Designing a minibinder against a Streptomyces SH3 domain-containing protein

The site on this target, an SH3 domain-containing protein from Streptomyces, consists mostly of loops, with aromatic and aliphatic side chains lying among glycines and polar groups. The chemical problem is to cover the nonpolar surface without leaving its polar neighbours short of partners. All structures and outcomes here come from computation and await experimental verification.

Target sequence: MPQLTRNPRVRAGAVVAALSLALTAGAGVSTANASQSVVGTSACGKKYAAGYWWTFPTTNIKLRSGPGTNYAALGVVHEGDGLEVKCKAKKAGWMRVVGLNGPQEGRTGWVASKYLH

Starting binder, 71 residues: EELVDLEKIKKRGVMYIYVEVNGKFIPIEVSLEGVETKDDLFKALREKAKKVKKELEKKGIPYKYFHVKKQ

Backbone model:
């Protein structure tokens, strides 16, 4: 009985195998991963209309799943790539953004504002 | 649907970045000549912003800038 991902992961996780998988894509367990819960607008303080504020990082920065260094890094926004600011977080020093070009184009997440112009 | 509608932007021929000085947004024209891709666009915007920052800092003018749409 071939199980797409009888991934014990759910609880057992043991099947490390889960990893080698599964080659054939089919093994993909939860890549729910990359799209894992990005903290939503409930963490926003001041919000901005679409297209209102574009900015750029001054260095390569992490795009995170939430407003804090304790949140998973979803990927890297390259220095100088465009970001649209959706809100300033209630937590000082963080902004919710969406990538305008580059590797994170179209992706929403959170960045440390001290690295933005 | 596109976050950056390059065709619409290029049709206008220019784009403005806005620098905030003393609560006022000052429009600064950015030429789109030679812009073919989104990367080109953001390079043009970034280079203009750097130039403006340098001028404002030289004059000692405090600023916060780069709002593409103000209205």
């Amino acid at each position: 009985m071939p199980q797409l991902t009888r991934n014990p992961r759910v609880r057992a996780g043991a099947v490390v195998a889960a990893l080698s998988l599964a080659l054939t894509a089919g093994a993909g367990v939860s890549t729910a991963n990359a799209s894992q819960s990005v903290v939503g607008t409930s963490a926003c303080g001041k919000k901005y209309a679409a297209g209102y504020w574009w900015t750029f990082p001054t260095t390569n920065i992490k795009l995170r799943s939430g407003p804090g260094t304790n949140y998973a890094a979803l990927g890297v926004v390259h220095e100088g790539d465009g970001l649209e600011v959706k809100c300033k977080a209630k937590k000082a020093g963080w902004m919710r953004v969406v990538g305008l070009n580059g590797p994170q184009e179209g992706r929403t997440g959170w960045v440390a504002s001290k690295y933005l112009h | 649907e596109e976050l950056v509608d390059l065709e619409k932007i290029k049709k206008r021929g220019v784009m403005y970045i806005y620098v905030e000085v003393n609560g006022k947004f000052i429009p600064i024209e950015v030429s789109l000549e030679g812009v073919e891709t989104k990367d080109d666009l953001f390079k043009a915007l970034r280079e203009k912003a750097k130039k403006v920052k340098k001028e404002l800092e030289k004059k000692g003018i405090p600023y916060k800038y780069f709002h593409v749409k103000k209205q």

At the start, helix 2 of the binder sets Phe42 against the target's Trp54, Gly82, Leu100 and Asn101, with polar contacts from binder Lys38, Asp39 and Arg46 on either side. Binder Leu3, Val4, Met15, His67 and Val68 add further packing. Substitutions always refer to the binder, and each design is made from the best design so far.

Design 1. L3G seems, in the model, not to matter for binding. The binder's loop residue Leu3 rests on target Val98 and Leu100, whereas glycine only grazes Trp54 and Leu100. Binder Leu45 meanwhile settles against target Phe56, which may offset the loss. The starting binder stays.

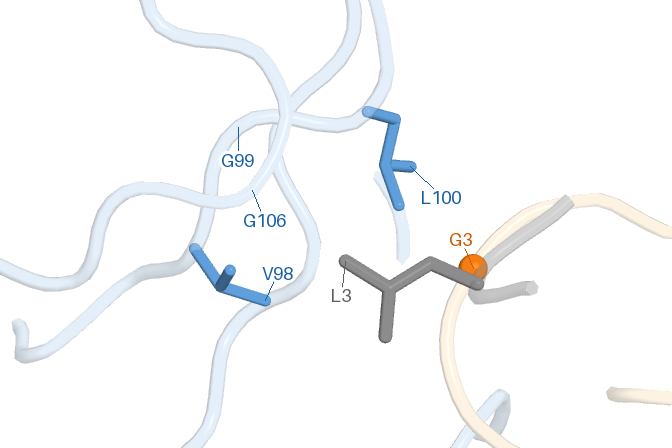
L3G near target Val98, Leu100 and Gly106, with the old side chain gray, the new residue orange and the target blue. The close-ups each come from a single predicted structure, whose polar contacts are dashed; only those that persist from model to model count as bonds in the text.

Design 2. Modeling suggests that with D39W+K64L the binder retains its affinity. Asp39, in helix 2, hydrogen-bonds to target Asn101, which tryptophan merely brushes. Position 64, in strand 3, stays clear of the target. New contacts from binder Leu45 to target Phe56 and from the Phe66 backbone to target Trp53 may compensate. Neither substitution is kept.

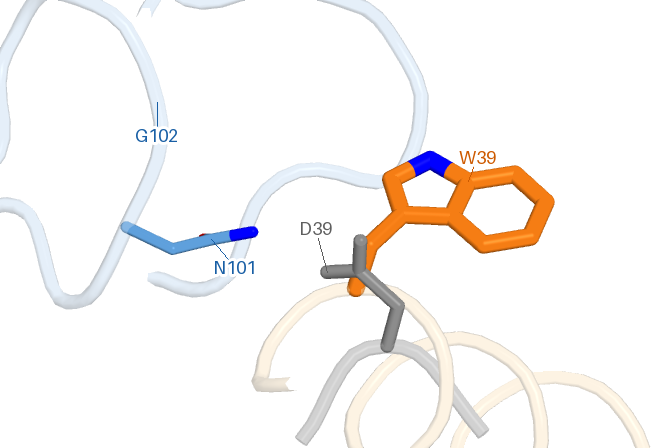
D39W beside target Asn101 and Gly102.

Design 3. The F66E variant is predicted to bind about as tightly as the best design so far. Phe66, in strand 3, only skims target Trp53, Trp54 and Thr55. With glutamate the binder shifts and makes a backbone hydrogen bond to Trp53. The ring apparently contributes little here, and the substitution is set aside.

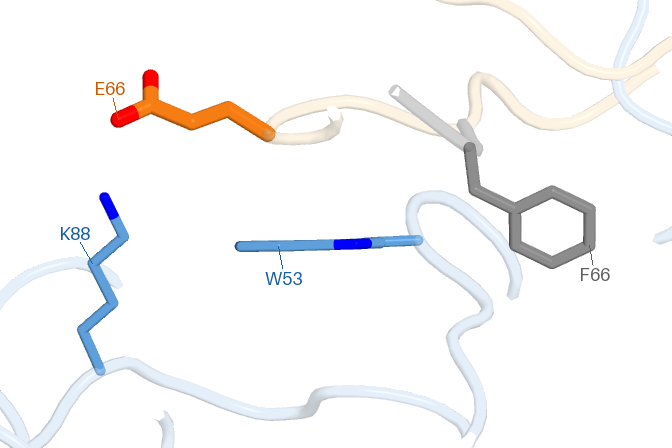
F66E near target Trp53 and Lys88, with the old binder overlaid on the new pose.

Design 4. The modelled complex with L45F is about as tight as before. Leu45, in helix 2, has marginal contact with target Phe56, while phenylalanine leans on Trp54. The larger side chain fits without evident benefit, so leucine stays.

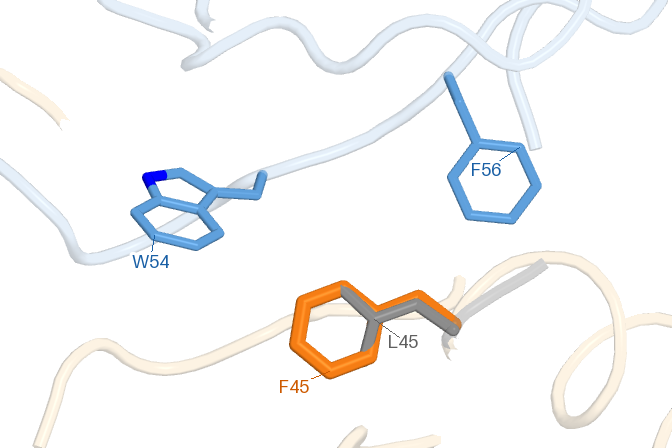
L45F beside target Trp54 and Phe56, with the old binder overlaid on the new pose.

Design 5. F25E+F42V is expected to hurt binding. The model cannot place this binder reliably, so its contacts are unknown. Valine probably cannot fill the space that Phe42 occupies between target Trp54 and Leu100. However, Phe25 in strand 2 is away from the target, and a charge there might disturb the binder's fold. The causes cannot be separated, and both substitutions are dropped.

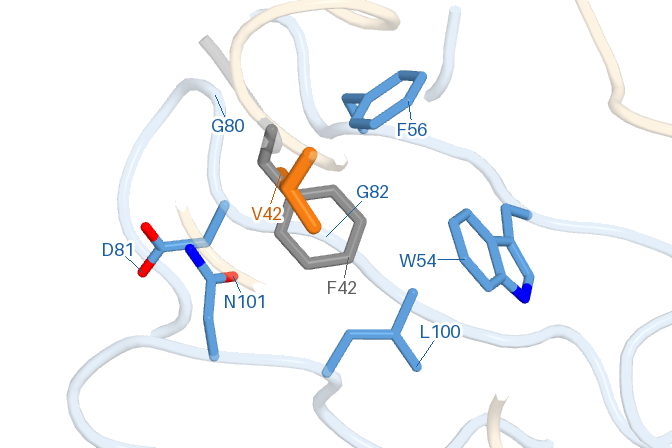
F42V among target Trp54, Phe56, Gly82, Leu100 and Asn101.

Design 6. With K64I+Y65H, both in strand 3, predicted affinity holds steady. Position 64 again makes no lasting contact. Tyr65 grazes target His117, whereas histidine lies against Trp53. This aromatic contact brings no net gain, and the pair is not kept.

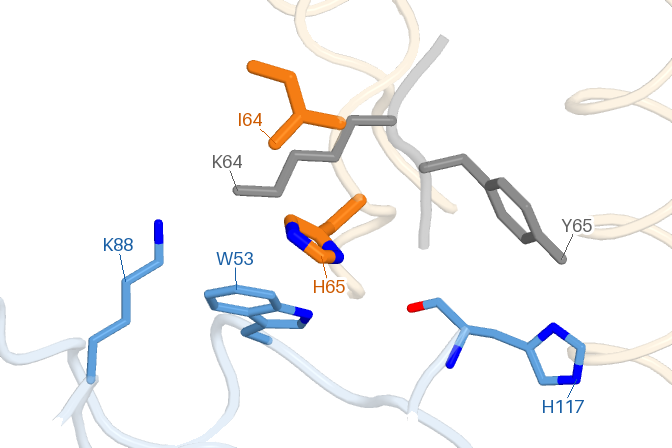
Y65H and K64I with target Trp53, Lys88 and His117.

Design 7. The F25L+F66R variant is computed to bind about as tightly as the best design so far. Leucine keeps position 25 nonpolar and off the interface. Arg66 skims target Trp53 and His117, engaging little more than phenylalanine does. The starting binder remains the reference.

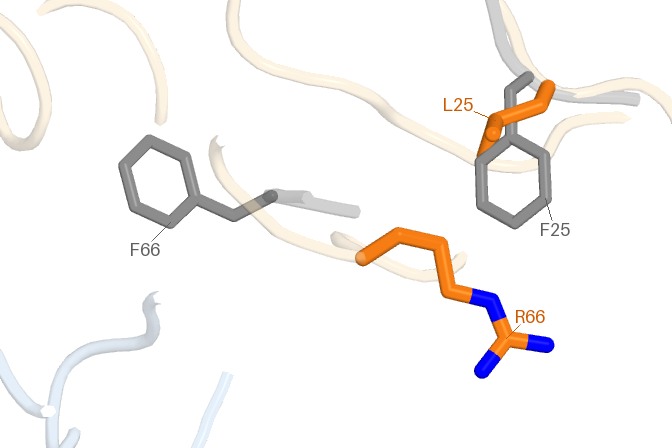
F66R and F25L, with the old binder overlaid on the new pose and no target residue close enough to draw.

Design 8. The complex with R46Y+Y65R is predicted to be far tighter. Arg46 lies against target Phe56 and Gly80 and hydrogen-bonds to the Gly80 backbone. Tyrosine gives up that bond but extends the packing to Glu79 and His117 and hydrogen-bonds to Glu79. A ring with a polar tip plausibly suits this mixed surface. Arg65 moves onto target Trp53, and binder Leu45 meets Phe56. Neither substitution is isolated, and both are carried forward.

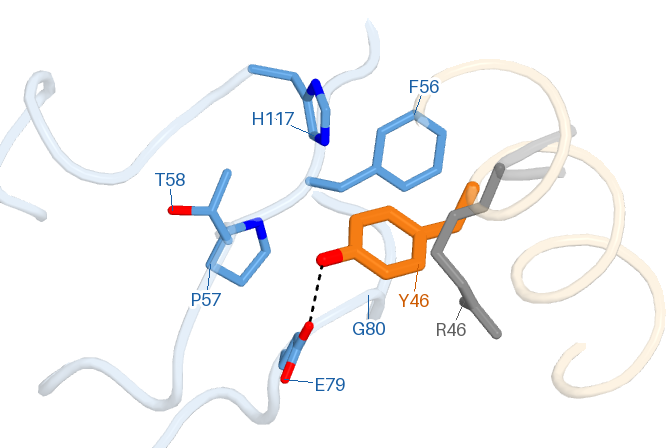
R46Y among target Phe56, Glu79, Gly80 and His117.

Design 9. K38W+F66E seems, by prediction, to hurt binding severely. Lys38, in helix 2, forms a salt bridge with target Glu105, while tryptophan finds no stable partner. Position 66 remains marginal. The binder shifts, and its Val4 leaves target Trp54 and Leu100. Since F66E alone is neutral in design 3, the lost salt bridge is the likelier cause, although the background differs. Design 8 stands.

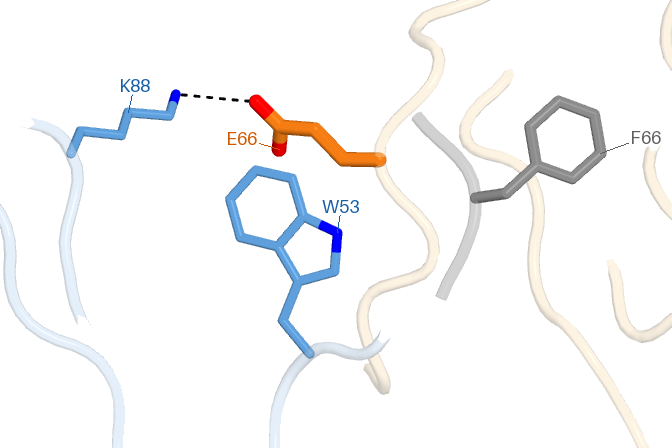
F66E near target Trp53 and Lys88, with the old binder overlaid on the new pose.

Design 10. Modeling suggests that K69M leaves affinity about where it is. In the loop after strand 3, lysine and methionine both rest on target Tyr52, presumably through their similar flexible chains. A backbone hydrogen bond appears between binder Phe66 and target His117 without a net gain. Lysine stays.

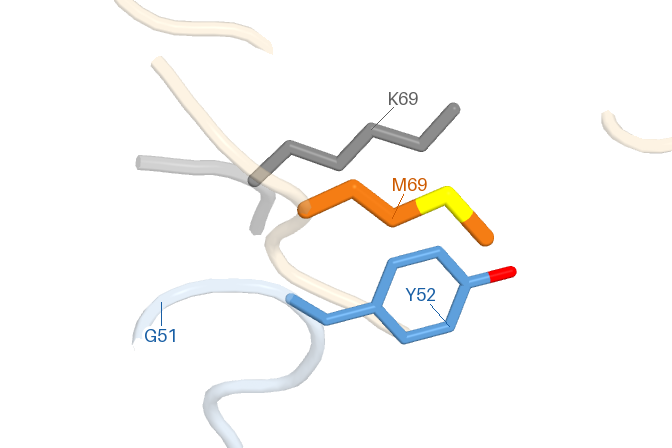
K69M beside target Gly51 and Tyr52.

Design 11. The A49V+H67F variant is predicted to bind more tightly than the best design so far. Ala49, in helix 2, falls short of the target, whereas valine reaches Phe56 and His117, probably filling a gap. In strand 3, Phe67 keeps histidine's contact with target Trp53. Binder Phe42 now also meets Phe56, and both Tyr46 and the Phe66 backbone hydrogen-bond to His117. The gain belongs to the pair, and both are kept.

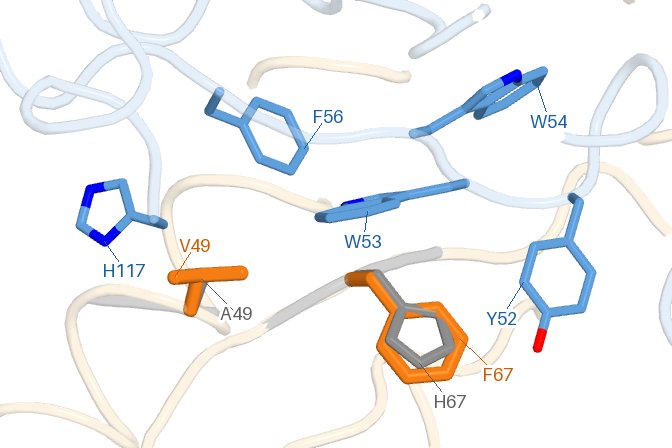
H67F and A49V with target Trp53, Phe56 and His117, the old binder overlaid on the new pose.

Design 12. The modelled complex with L3Y+F66H is weaker. Tyr3 keeps leucine's contacts with target Val98 and Leu100 and adds Gly106. His66 lies against target Trp53 but lacks the backbone bond to His117. Binder Tyr46 and Lys53 also lose interactions with His117, and Val68 leaves target Phe56. These losses seem to outweigh the new packing, so design 11 stands.

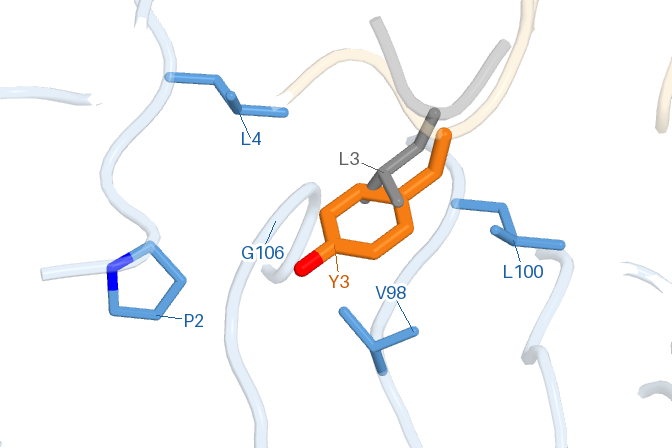
L3Y near target Val98, Leu100 and Gly106, with the old binder overlaid on the new pose.

Design 13. Y18N+Y46R is expected to hurt binding greatly. Tyr18, in strand 1, touches target Met1, and asparagine does not. Arg46 retains only Gly80, losing tyrosine's packing with target Phe56, Glu79 and His117 and its hydrogen bonds. Binder Asp39 also comes near the like charge of target Asp81. This supports the value of Tyr46, though Y18N may share the blame. Both are discarded.

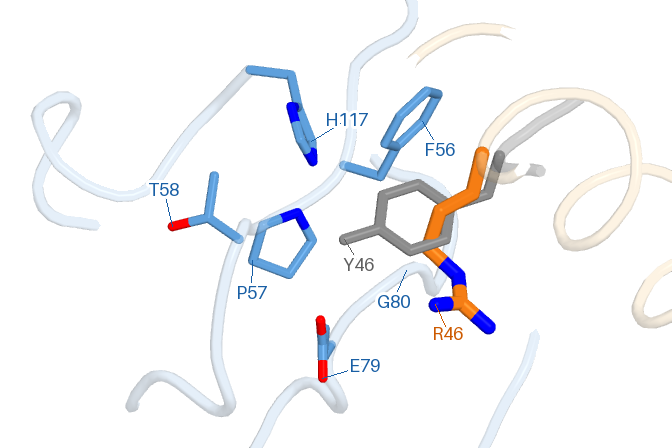
Y46R among target Phe56, Glu79, Gly80 and His117.

Design 14. With M15L+F42M, the binder loses predicted affinity. Met15, in strand 1, reaches target Trp54, but leucine does not. Met42 touches the same residues as phenylalanine, though a flexible chain may fit them less snugly than a ring. Binder Leu45 gains target Trp54, while Val49 leaves Phe56 and Tyr46 loses its bond to His117. Either substitution could be responsible, and neither is kept.

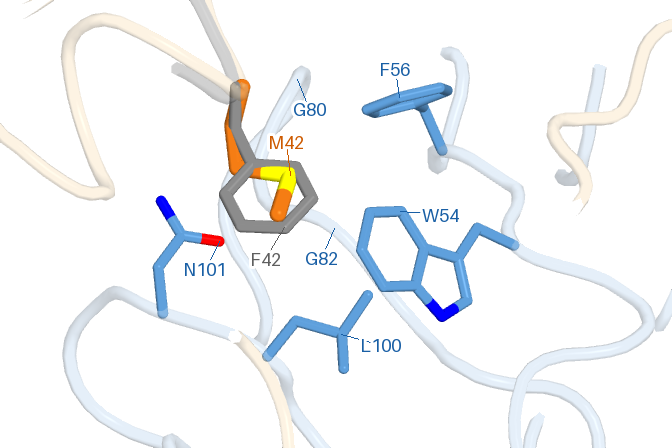
F42M among target Trp54, Phe56, Gly82, Leu100 and Asn101.

Design 15. The K69R variant is computed to bind more tightly than the best design so far. In this background Lys69 rests on target Pro2. Arginine instead lies along Tyr52 and hydrogen-bonds to both its side chain and its backbone, as its broad guanidinium group is well suited to do. Binder Phe67 leaves target Trp53, apparently an affordable loss. K69R is carried forward.

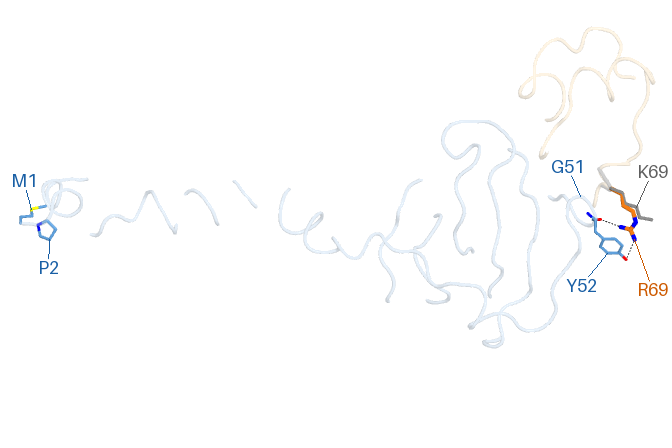
K69R with target Pro2, Gly51 and Tyr52.

Design 16. The complex with K50R+R69E is predicted to be weaker. Lys50, in helix 2, has no lasting contact, while arginine forms a salt bridge with target Glu79. Glu69, however, loses the hold on Tyr52 and only brushes Gly51. Binder Lys70 leaves target Trp54 as Phe67 regains Trp53. The new salt bridge seems insufficient compensation, and design 15 stands.

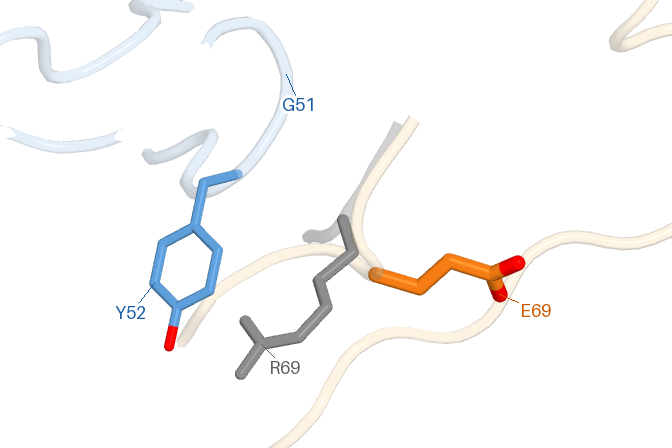
R69E beside target Gly51 and Tyr52.

Design 17. R69M seems, in the model, to hurt binding. Methionine only grazes target Gly51 and Tyr52, and binder Lys70 again leaves Trp54. Methionine matches lysine in design 10 but falls short of arginine, which suggests that arginine's hydrogen bonds matter more than chain length or charge alone. Arginine stays.

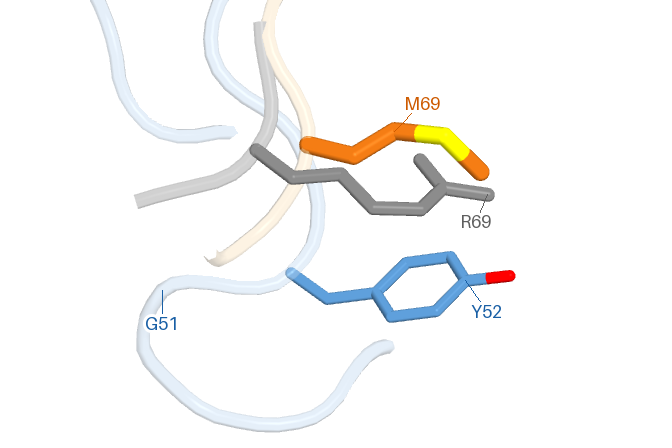
R69M beside target Gly51 and Tyr52.

The best design overall is design 15, carrying R46Y+A49V+Y65R+H67F+K69R. It is predicted to bind far more tightly than the starting binder, with a confidently modelled interface.

Final sequence: EELVDLEKIKKRGVMYIYVEVNGKFIPIEVSLEGVETKDDLFKALYEKVKKVKKELEKKGIPYKRFFVRKQ

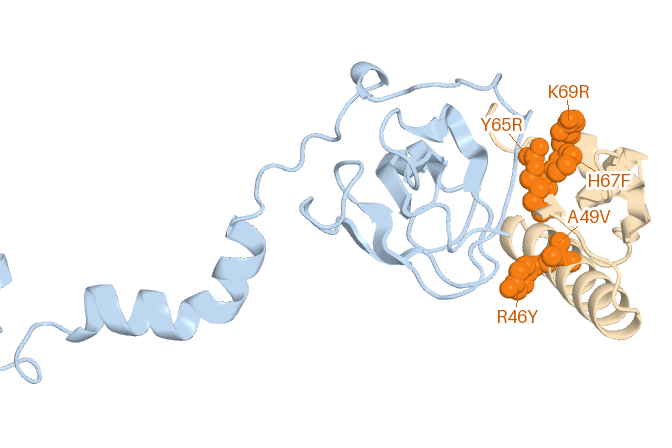
The final complex, with the target pale blue, the binder pale orange and side chains that differ from the start as orange spheres.

The predictions favor a binder that covers target Trp54, Phe56 and Leu100 and anchors the edges with polar contacts. On binder helix 2, they favor an aromatic ring at 42, tyrosine at 46 to reach target Glu79 and His117, a compact nonpolar valine at 49, and lysine at 38 facing target Glu105. Binder Met15 and Val68 add cover on target Trp54, Arg65 lies on Trp53, and the backbone at 66, 68 and 70 pairs with the target's backbone. Many of these preferences come from paired substitutions. The clearest isolated one is arginine at 69, bonded to target Tyr52.

The predictions disfavor designs that remove the ring at 42 or 46, lose the salt bridge at 38, replace Arg69 with methionine or glutamate, or loosen the contacts around target His117. Extra bulk at binder positions 3, 39 and 45 brings no predicted gain in the combinations tried.